Redesigning an antibody against a TonB C-terminal domain-containing protein

The target was a TonB C-terminal domain-containing protein from Sphaerotilaceae, possibly a single domain of it: MFERNKGAIYALYNRALREDPSLQGKVVLELKIAPAGDVVGVRIVSSELHASELEGKLLARVRQFDFGAKDVEQMVVSWPVDFLPS

The starting antibody Fv, numbered sequentially along each chain (H: heavy, L: light, target residues unprefixed), was: VH: EVQLLESGGGVVQPGGSLRLSCAASGFTFSSYEMNWVRQAPGRGLEWVSAISSDGRHTYYADSVKGRFTISRDNSKNTLYLQMNSLRAEDTAVYYCAKDSFSDDDSSTHDGFDYWGQGTLVTVSS VL: DIVMTQSPLSLPVTPGEPASISCRSSQSLVHKHGVMFVDWYLQKPGQSPQLLIYLGSNRYSGVPDRFSGSGSGTDFTLKISRVEAEDVGVYYCMQTLQLPLTFGQGTRLEIK

This is the structural model for those sequences.
């Protein structure tokens, strides 16, 4: 589910490192995914980044994801993301 | 249709200055980072400089740092490169290149998806 | 700076045959989670470069599916499953992991 979309997340993080190389930590996102596969809700459950601008960009980026239609009702999923030190 | 049109190239003596412009159309210019990439005659590509979508952050290759200044005017959809203290090794075709990455765009591309035709800068005595 | 080294530098190919171009980086371009920070470009004779592959393996819009990118660690490959006359030009890899952005020296693909 998340493999196709991880490039978008890590590209965003990699761009943020250009201005603040100290950015690192774990972020847990919670997504609400409609049966059609679109994201209808996203929030940060927890974050070690201490970077509100990057966190806001992450939420906006994830809100635009499309996971494709499924034979299920709305899903709520947890997505832990680990932003590694370089 | 996305278009990038460079201008301002020419022949200049060592130590001289030139200002390159890149007129952009067909996309929301203010949403994308922009780059200058150069190519010396018969040689490969060399990244020169980048500027963030809002113009707040600028980046330079070491070979041009302190001599070149990248800027943009989002109200005119135009990217600039001010080149000072020019040297013979700065002789190249200079390309304006659009980054496909955007904070605002739902397309999550990476890479330089549109390039101008280039403008030639020749530095010679 | 990350150095990108391409091989071969010259690649004559018979039309219809496969082609493979390698790019090696001086440090890993692949983060722990598998994202590859490398692009591939083609510069056709007399033209500006055009994007083929981004983030290691993603074809840019409109790029034919005979082009594919792969790699791991420091070794990256662009493959063309069946070369056509329109594929002639110089191919460049570029690392996008860190500034300064750096290109390989180019691979000239020619029809023989």

All structures and binding effects were computed rather than measured, and may be mistaken.

The first round combined H:Phe101Tyr and H:Thr108Trp in CDR-H3. The phenylalanine lay against the target's Ala11, Leu12, Arg15 and Arg61, while the threonine had no lasting contact. Computed binding went down, so the start remained the working design. The tryptophan reached Gly7 and Ala8, but the tyrosine lost Arg61, and some light-chain packing disappeared. Perhaps the added hydroxyl suited this largely nonpolar patch poorly.

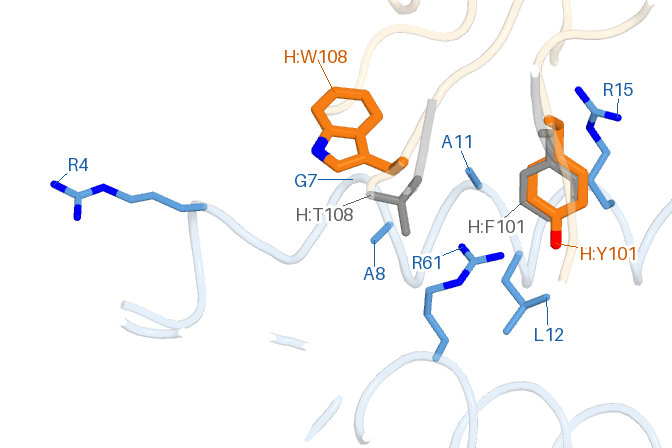
H:Phe101Tyr and H:Thr108Trp near Gly7, Ala8, Leu12 and Arg15, with old side chains gray, new ones orange and target residues blue. The close-ups each come from a single predicted structure, whose polar contacts are dashed; only those that persist from model to model count as bonds in the text.

Round two tried H:Tyr59Phe and L:Leu97Phe. The tyrosine hydrogen-bonded to Glu19, and the leucine's backbone to Asn14. The prediction hardly moved, and neither replacement was kept. The hydrogen bonds to Glu19 vanished, possibly offset by a new one from L:Thr96 to Arg18. The Asn14 bond, which needed only backbone, survived.

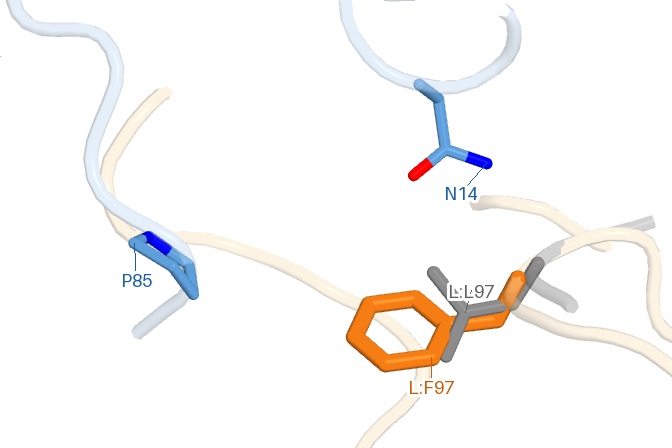
L:Leu97Phe beside Asn14 and Pro85.

Next came H:Asp110Pro and L:Thr96Val. The aspartate formed a salt bridge with Arg15, and the threonine's backbone bonded to Asn14. Computed binding stayed about level, and the working design stood. Valine preserved the backbone bond, while proline only grazed Ala11 and Arg15. The bridge seemed dispensable, perhaps because H:Glu33 and H:Asp99 also paired with Arg15.

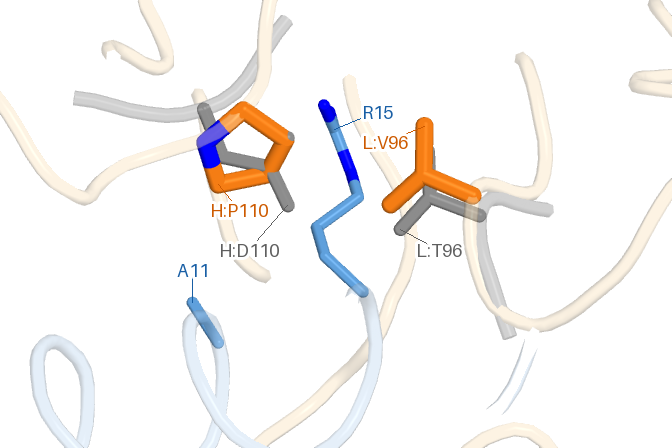
L:Thr96Val and H:Asp110Pro with Ala11 and Arg15.

Round four brought H:Glu33Gln, H:Tyr59Thr, H:Phe101Tyr and L:Leu55Phe. The original residues touched, respectively, Arg15 and Arg18, Glu19, the patch around Leu12, and Gly7. This set came out behind in the prediction and was dropped. Glutamine traded the salt bridges for a hydrogen bond to Arg15, threonine lost Glu19, tyrosine again lost Arg61, and the new phenylalanine met Ala11. Weaker charge pairing plausibly contributed.

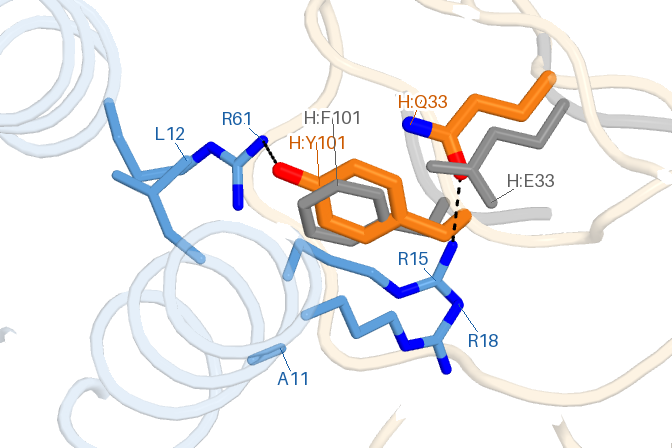
H:Phe101Tyr and H:Glu33Gln with Leu12, Arg15, Arg18 and Arg61.

Round five paired H:His57Tyr with H:Phe101Leu. The histidine hydrogen-bonded to Glu19, and the phenylalanine covered the Leu12 patch. Computed binding went up, making this the working design. Tyrosine rested against Glu19 without that bond, and leucine kept Ala11, Leu12 and Arg15. Leucine also lost Arg61, so that loss alone hardly explained the earlier setbacks. It may have fitted the helix better than a ring, though either replacement could have been responsible.

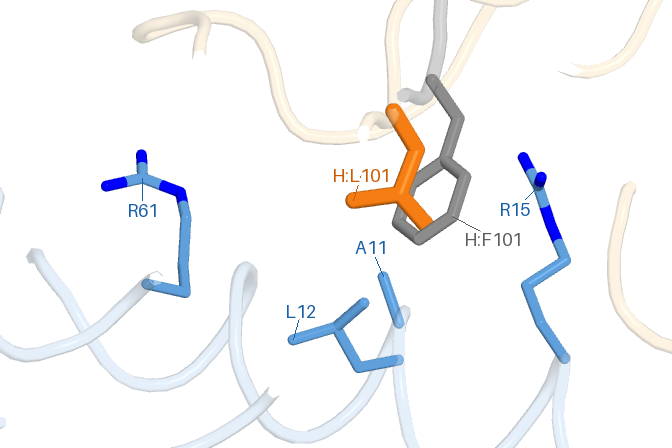
H:Phe101Leu among Ala11, Leu12, Arg15 and Arg61.

In round six, the replacements were H:Ser106Gln, L:Leu55Val, L:Thr96Val and L:Leu101Ile. The serine and threonine backbones bonded to Arg61 and Asn14, respectively, while L:Leu55 touched Gly7 and L:Leu101 brushed Arg18. The combination was computed to be unfavorable and was set aside. The backbone bonds held and glutamine added packing against Gln64, but L:Val55 fell short of Gly7, which may have been part of the cost.

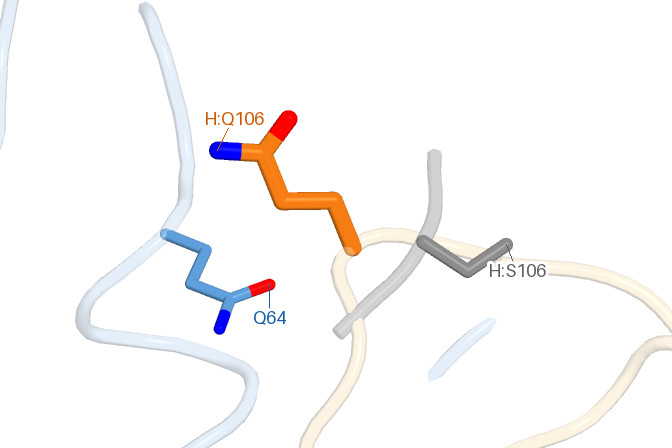
H:Ser106Gln beside Gln64.

Round seven introduced H:Tyr59Leu and H:Asp103Glu. The tyrosine now lay along Arg18 and bonded to Glu19, and the aspartate leaned on Lys57. Computed binding went down sharply, and both were discarded. Glutamate still touched Lys57, but leucine lost Glu19 and scarcely reached Arg18, suggesting that the ring's broad surface mattered.

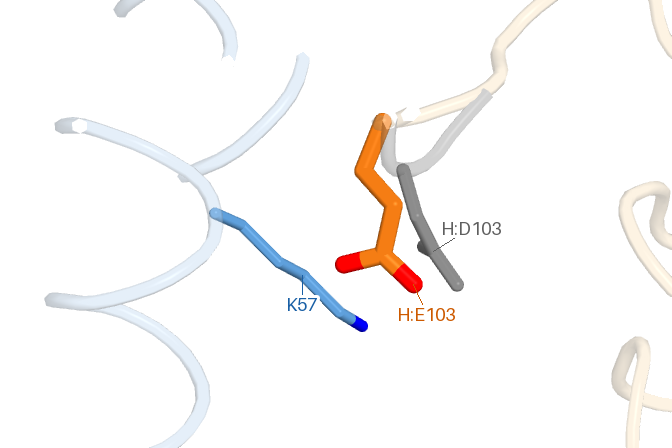
H:Asp103Glu beside Lys57.

Round eight combined H:Asp103Val, H:Thr108Asn, L:His31Asn and L:Leu99Val. The aspartate touched Lys57, the histidine Ser86 and the leucine Arg18, while the threonine had no stable partner. The variant came out ahead in the prediction and became the working design. H:Val103 contacted both Lys57 and Ala60, L:Val99 kept Arg18, and the asparagines made little or no contact. A nonpolar side chain plausibly suited the alanine and the lysine's hydrocarbon stem, although its effect was not isolated.

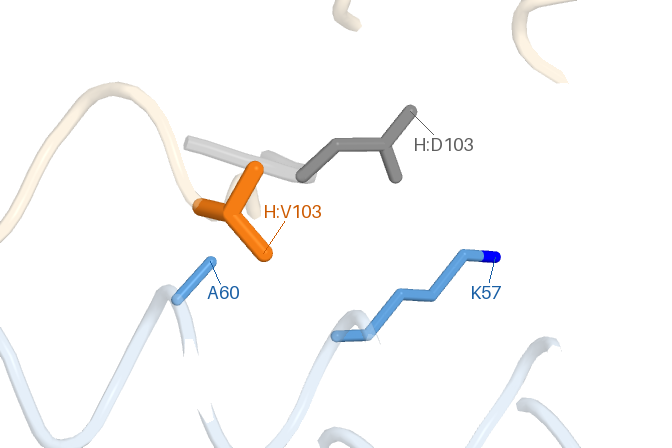
H:Asp103Val with Lys57 and Ala60.

Then came H:Tyr59Ser, H:Val103Ile and L:Leu97Val. The tyrosine rested on Arg18, the valine on Lys57 and Ala60, and the leucine's backbone bonded to Asn14. Together the replacements were expected to hurt, and none was retained. Isoleucine additionally reached Leu12 and the Asn14 bond persisted, but serine lost touch with the target. Removing the ring probably outweighed any added packing.

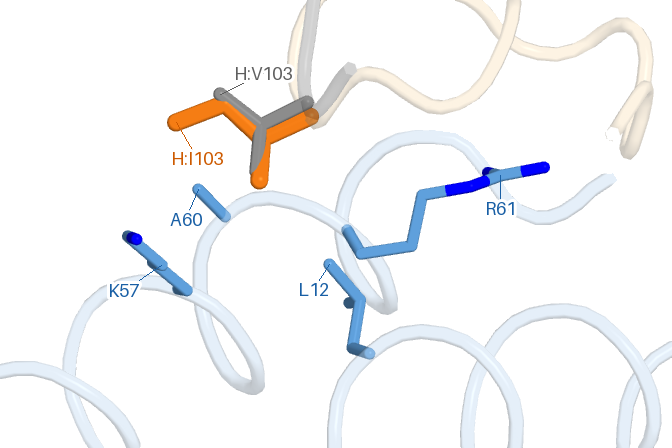
H:Val103Ile among Leu12, Lys57, Ala60 and Arg61.

Round ten tested H:Arg56Asn, H:Leu101Thr, H:Asp104Asn and H:Ser106Met. The arginine formed a salt bridge with Glu53, the leucine covered the Leu12 patch, the aspartate skimmed Gln64, and the serine's backbone bonded to it. The variant came out far behind in the prediction and was rejected. The bridge and backbone bond disappeared, and threonine exchanged nonpolar packing for a hydrogen bond to Arg15. Any of these losses could have mattered.

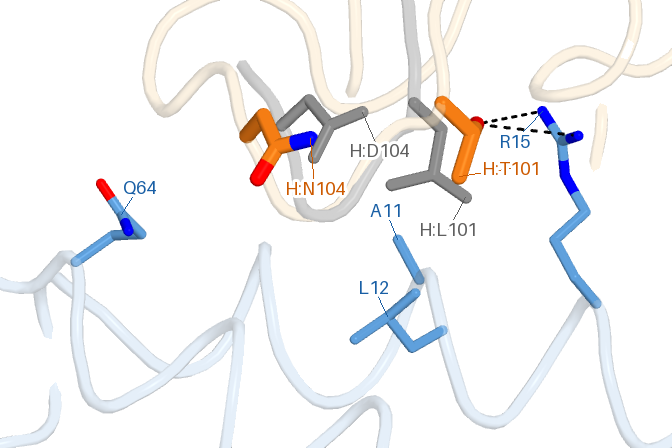
H:Leu101Thr and H:Asp104Asn with Ala11, Leu12, Arg15 and Gln64.

Round eleven replaced a leucine in each chain, with H:Leu101Tyr and L:Leu101Val. The first sat on Ala11, Leu12 and Arg15, and the second lightly touched Arg18. The pair was computed to be strongly unfavorable, so both leucines stayed. Tyrosine lost Ala11, valine lost Arg18, and H:Val103 slipped off Ala60. The bulky ring may have disturbed the loop's fit.

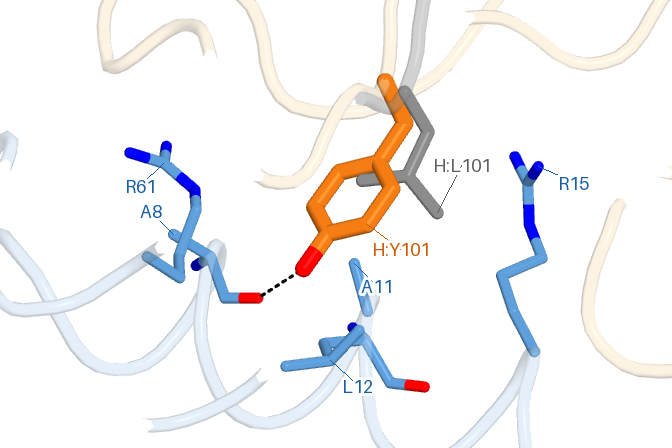
H:Leu101Tyr among Ala8, Ala11, Leu12, Arg15 and Arg61.

Round twelve made H:Tyr59Phe, H:Leu101Ile and L:Val35Ala. The tyrosine touched Arg18, the leucine its usual patch, and the valine Lys6, Gly7 and Tyr10. Computed binding went down, leaving the working design unchanged. Phenylalanine kept Arg18, but isoleucine lost Ala11 and alanine merely grazed Gly7. Thinner packing at these two sites was the likely cause.

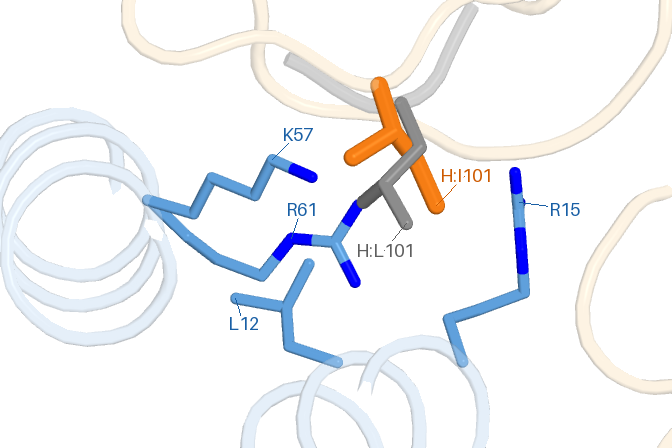
H:Leu101Ile near Leu12, Arg15, Lys57 and Arg61, with the old binder overlaid on the new pose.

Round thirteen changed CDR-L1 through L:Asn31Asp and L:His33Tyr. The asparagine brushed Tyr10, while the histidine hydrogen-bonded to it and nestled against Tyr10, Asp82 and Leu84. The pair was expected to hurt and was not adopted. Tyrosine kept the bonds involving backbone but lost the Tyr10 hydrogen bond and the packing against Asp82 and Leu84. Aspartate still only brushed Tyr10, so the loss of histidine's compact, polar ring seemed the likelier cause.

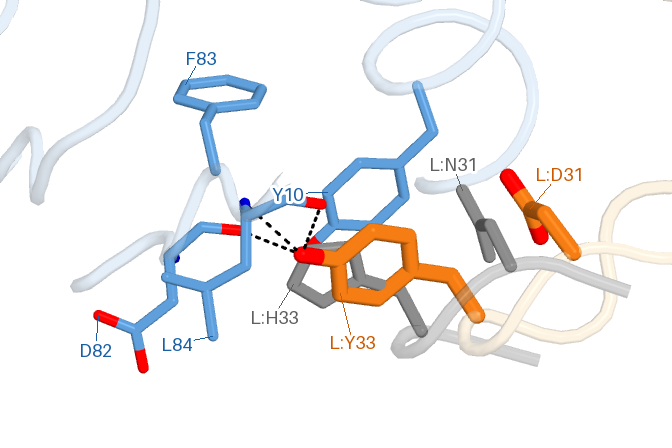
L:His33Tyr and L:Asn31Asp with Tyr10, Asp82, Phe83 and Leu84.

Round fourteen joined H:Val103Asp to H:Ser106Trp. The valine touched Lys57 and Ala60, and the serine Gln64. Computed binding went down steeply, and neither was carried forward. Aspartate gained a salt bridge with Lys57 but lost Ala60, while tryptophan kept the Gln64 contacts. The bridge may not have repaid the cost of stripping water from a charge, or tryptophan may have strained the loop.

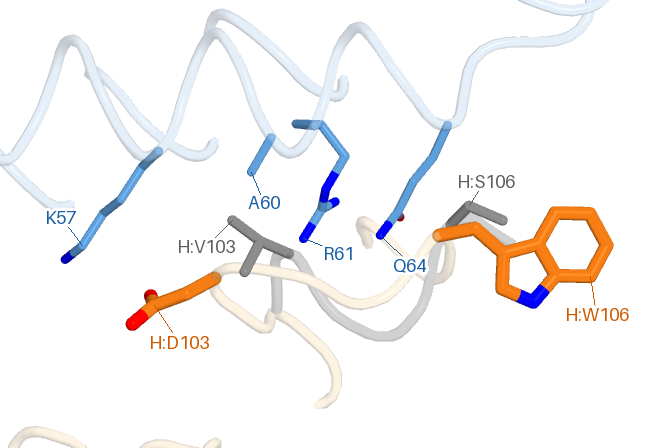
H:Val103Asp and H:Ser106Trp with Lys57, Ala60, Arg61 and Gln64.

Round fifteen combined H:Ser53Asp, H:His109Glu and H:Asp110Leu. The serine had no regular partner, the histidine skimmed Arg61, and the aspartate bridged to Arg15. The set was computed to be favorable and entered the working design. Neither new acid made lasting contact, but leucine settled against Ala11. Elsewhere, H:Glu33 regained a bridge to Arg18, H:Tyr59 touched Glu19 again, and H:Leu101 reached Ala8. Trading a dispensable bridge for packing may have helped, as may the new acids' longer-range attraction to this basic surface.

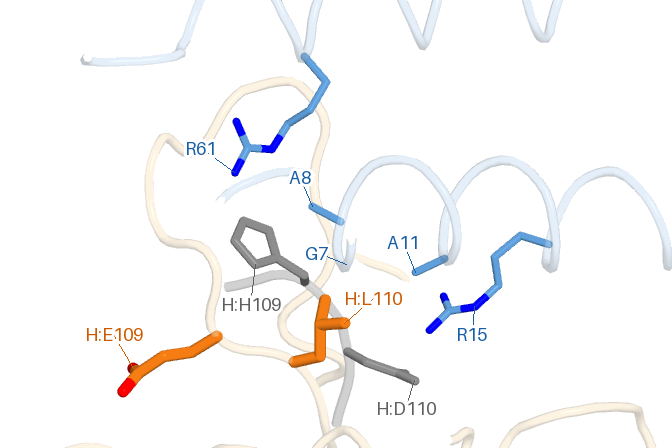
H:Asp110Leu and H:His109Glu with Ala8, Ala11, Arg15 and Arg61.

That design was the best overall, far ahead of the start in the prediction and with a confidently modelled interface: VH: EVQLLESGGGVVQPGGSLRLSCAASGFTFSSYEMNWVRQAPGRGLEWVSAISDDGRYTYYADSVKGRFTISRDNSKNTLYLQMNSLRAEDTAVYYCAKDSLSVDDSSNELGFDYWGQGTLVTVSS VL: DIVMTQSPLSLPVTPGEPASISCRSSQSLVNKHGVMFVDWYLQKPGQSPQLLIYLGSNRYSGVPDRFSGSGSGTDFTLKISRVEAEDVGVYYCMQTLQVPLTFGQGTRLEIK

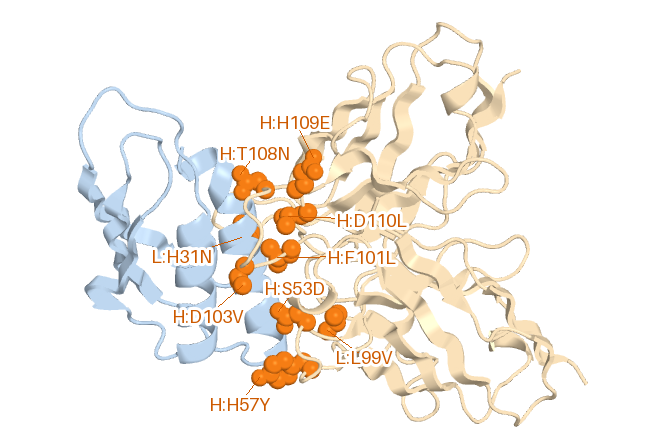
The final complex, with the target pale blue, the binder pale orange and side chains that differ from the start as orange spheres.

Since replacements always came in groups, the lessons for single positions remained inferences. The predictions favored a nonpolar center, with leucines at H:101 and H:110 against the helix around Ala11, and valine at H:103 toward Lys57 and Ala60. Around it, they favored keeping acids at H:33 and H:99 for Arg15, the former also serving Arg18, along with arginine at H:56 for Glu53 and aromatic rings at H:57 and H:59 near Glu19 and Arg18. In the light chain, they preferred L:His33 and L:Val35 against Tyr10, while L:96 and L:97 held Asn14 through backbone atoms.

The predictions argued against tyrosine, threonine or isoleucine at H:101, acids at H:103, larger side chains at H:106, and removing the ring at H:59. Overall, they favored snug, medium-sized hydrophobic side chains in the middle, with complementary charges around them.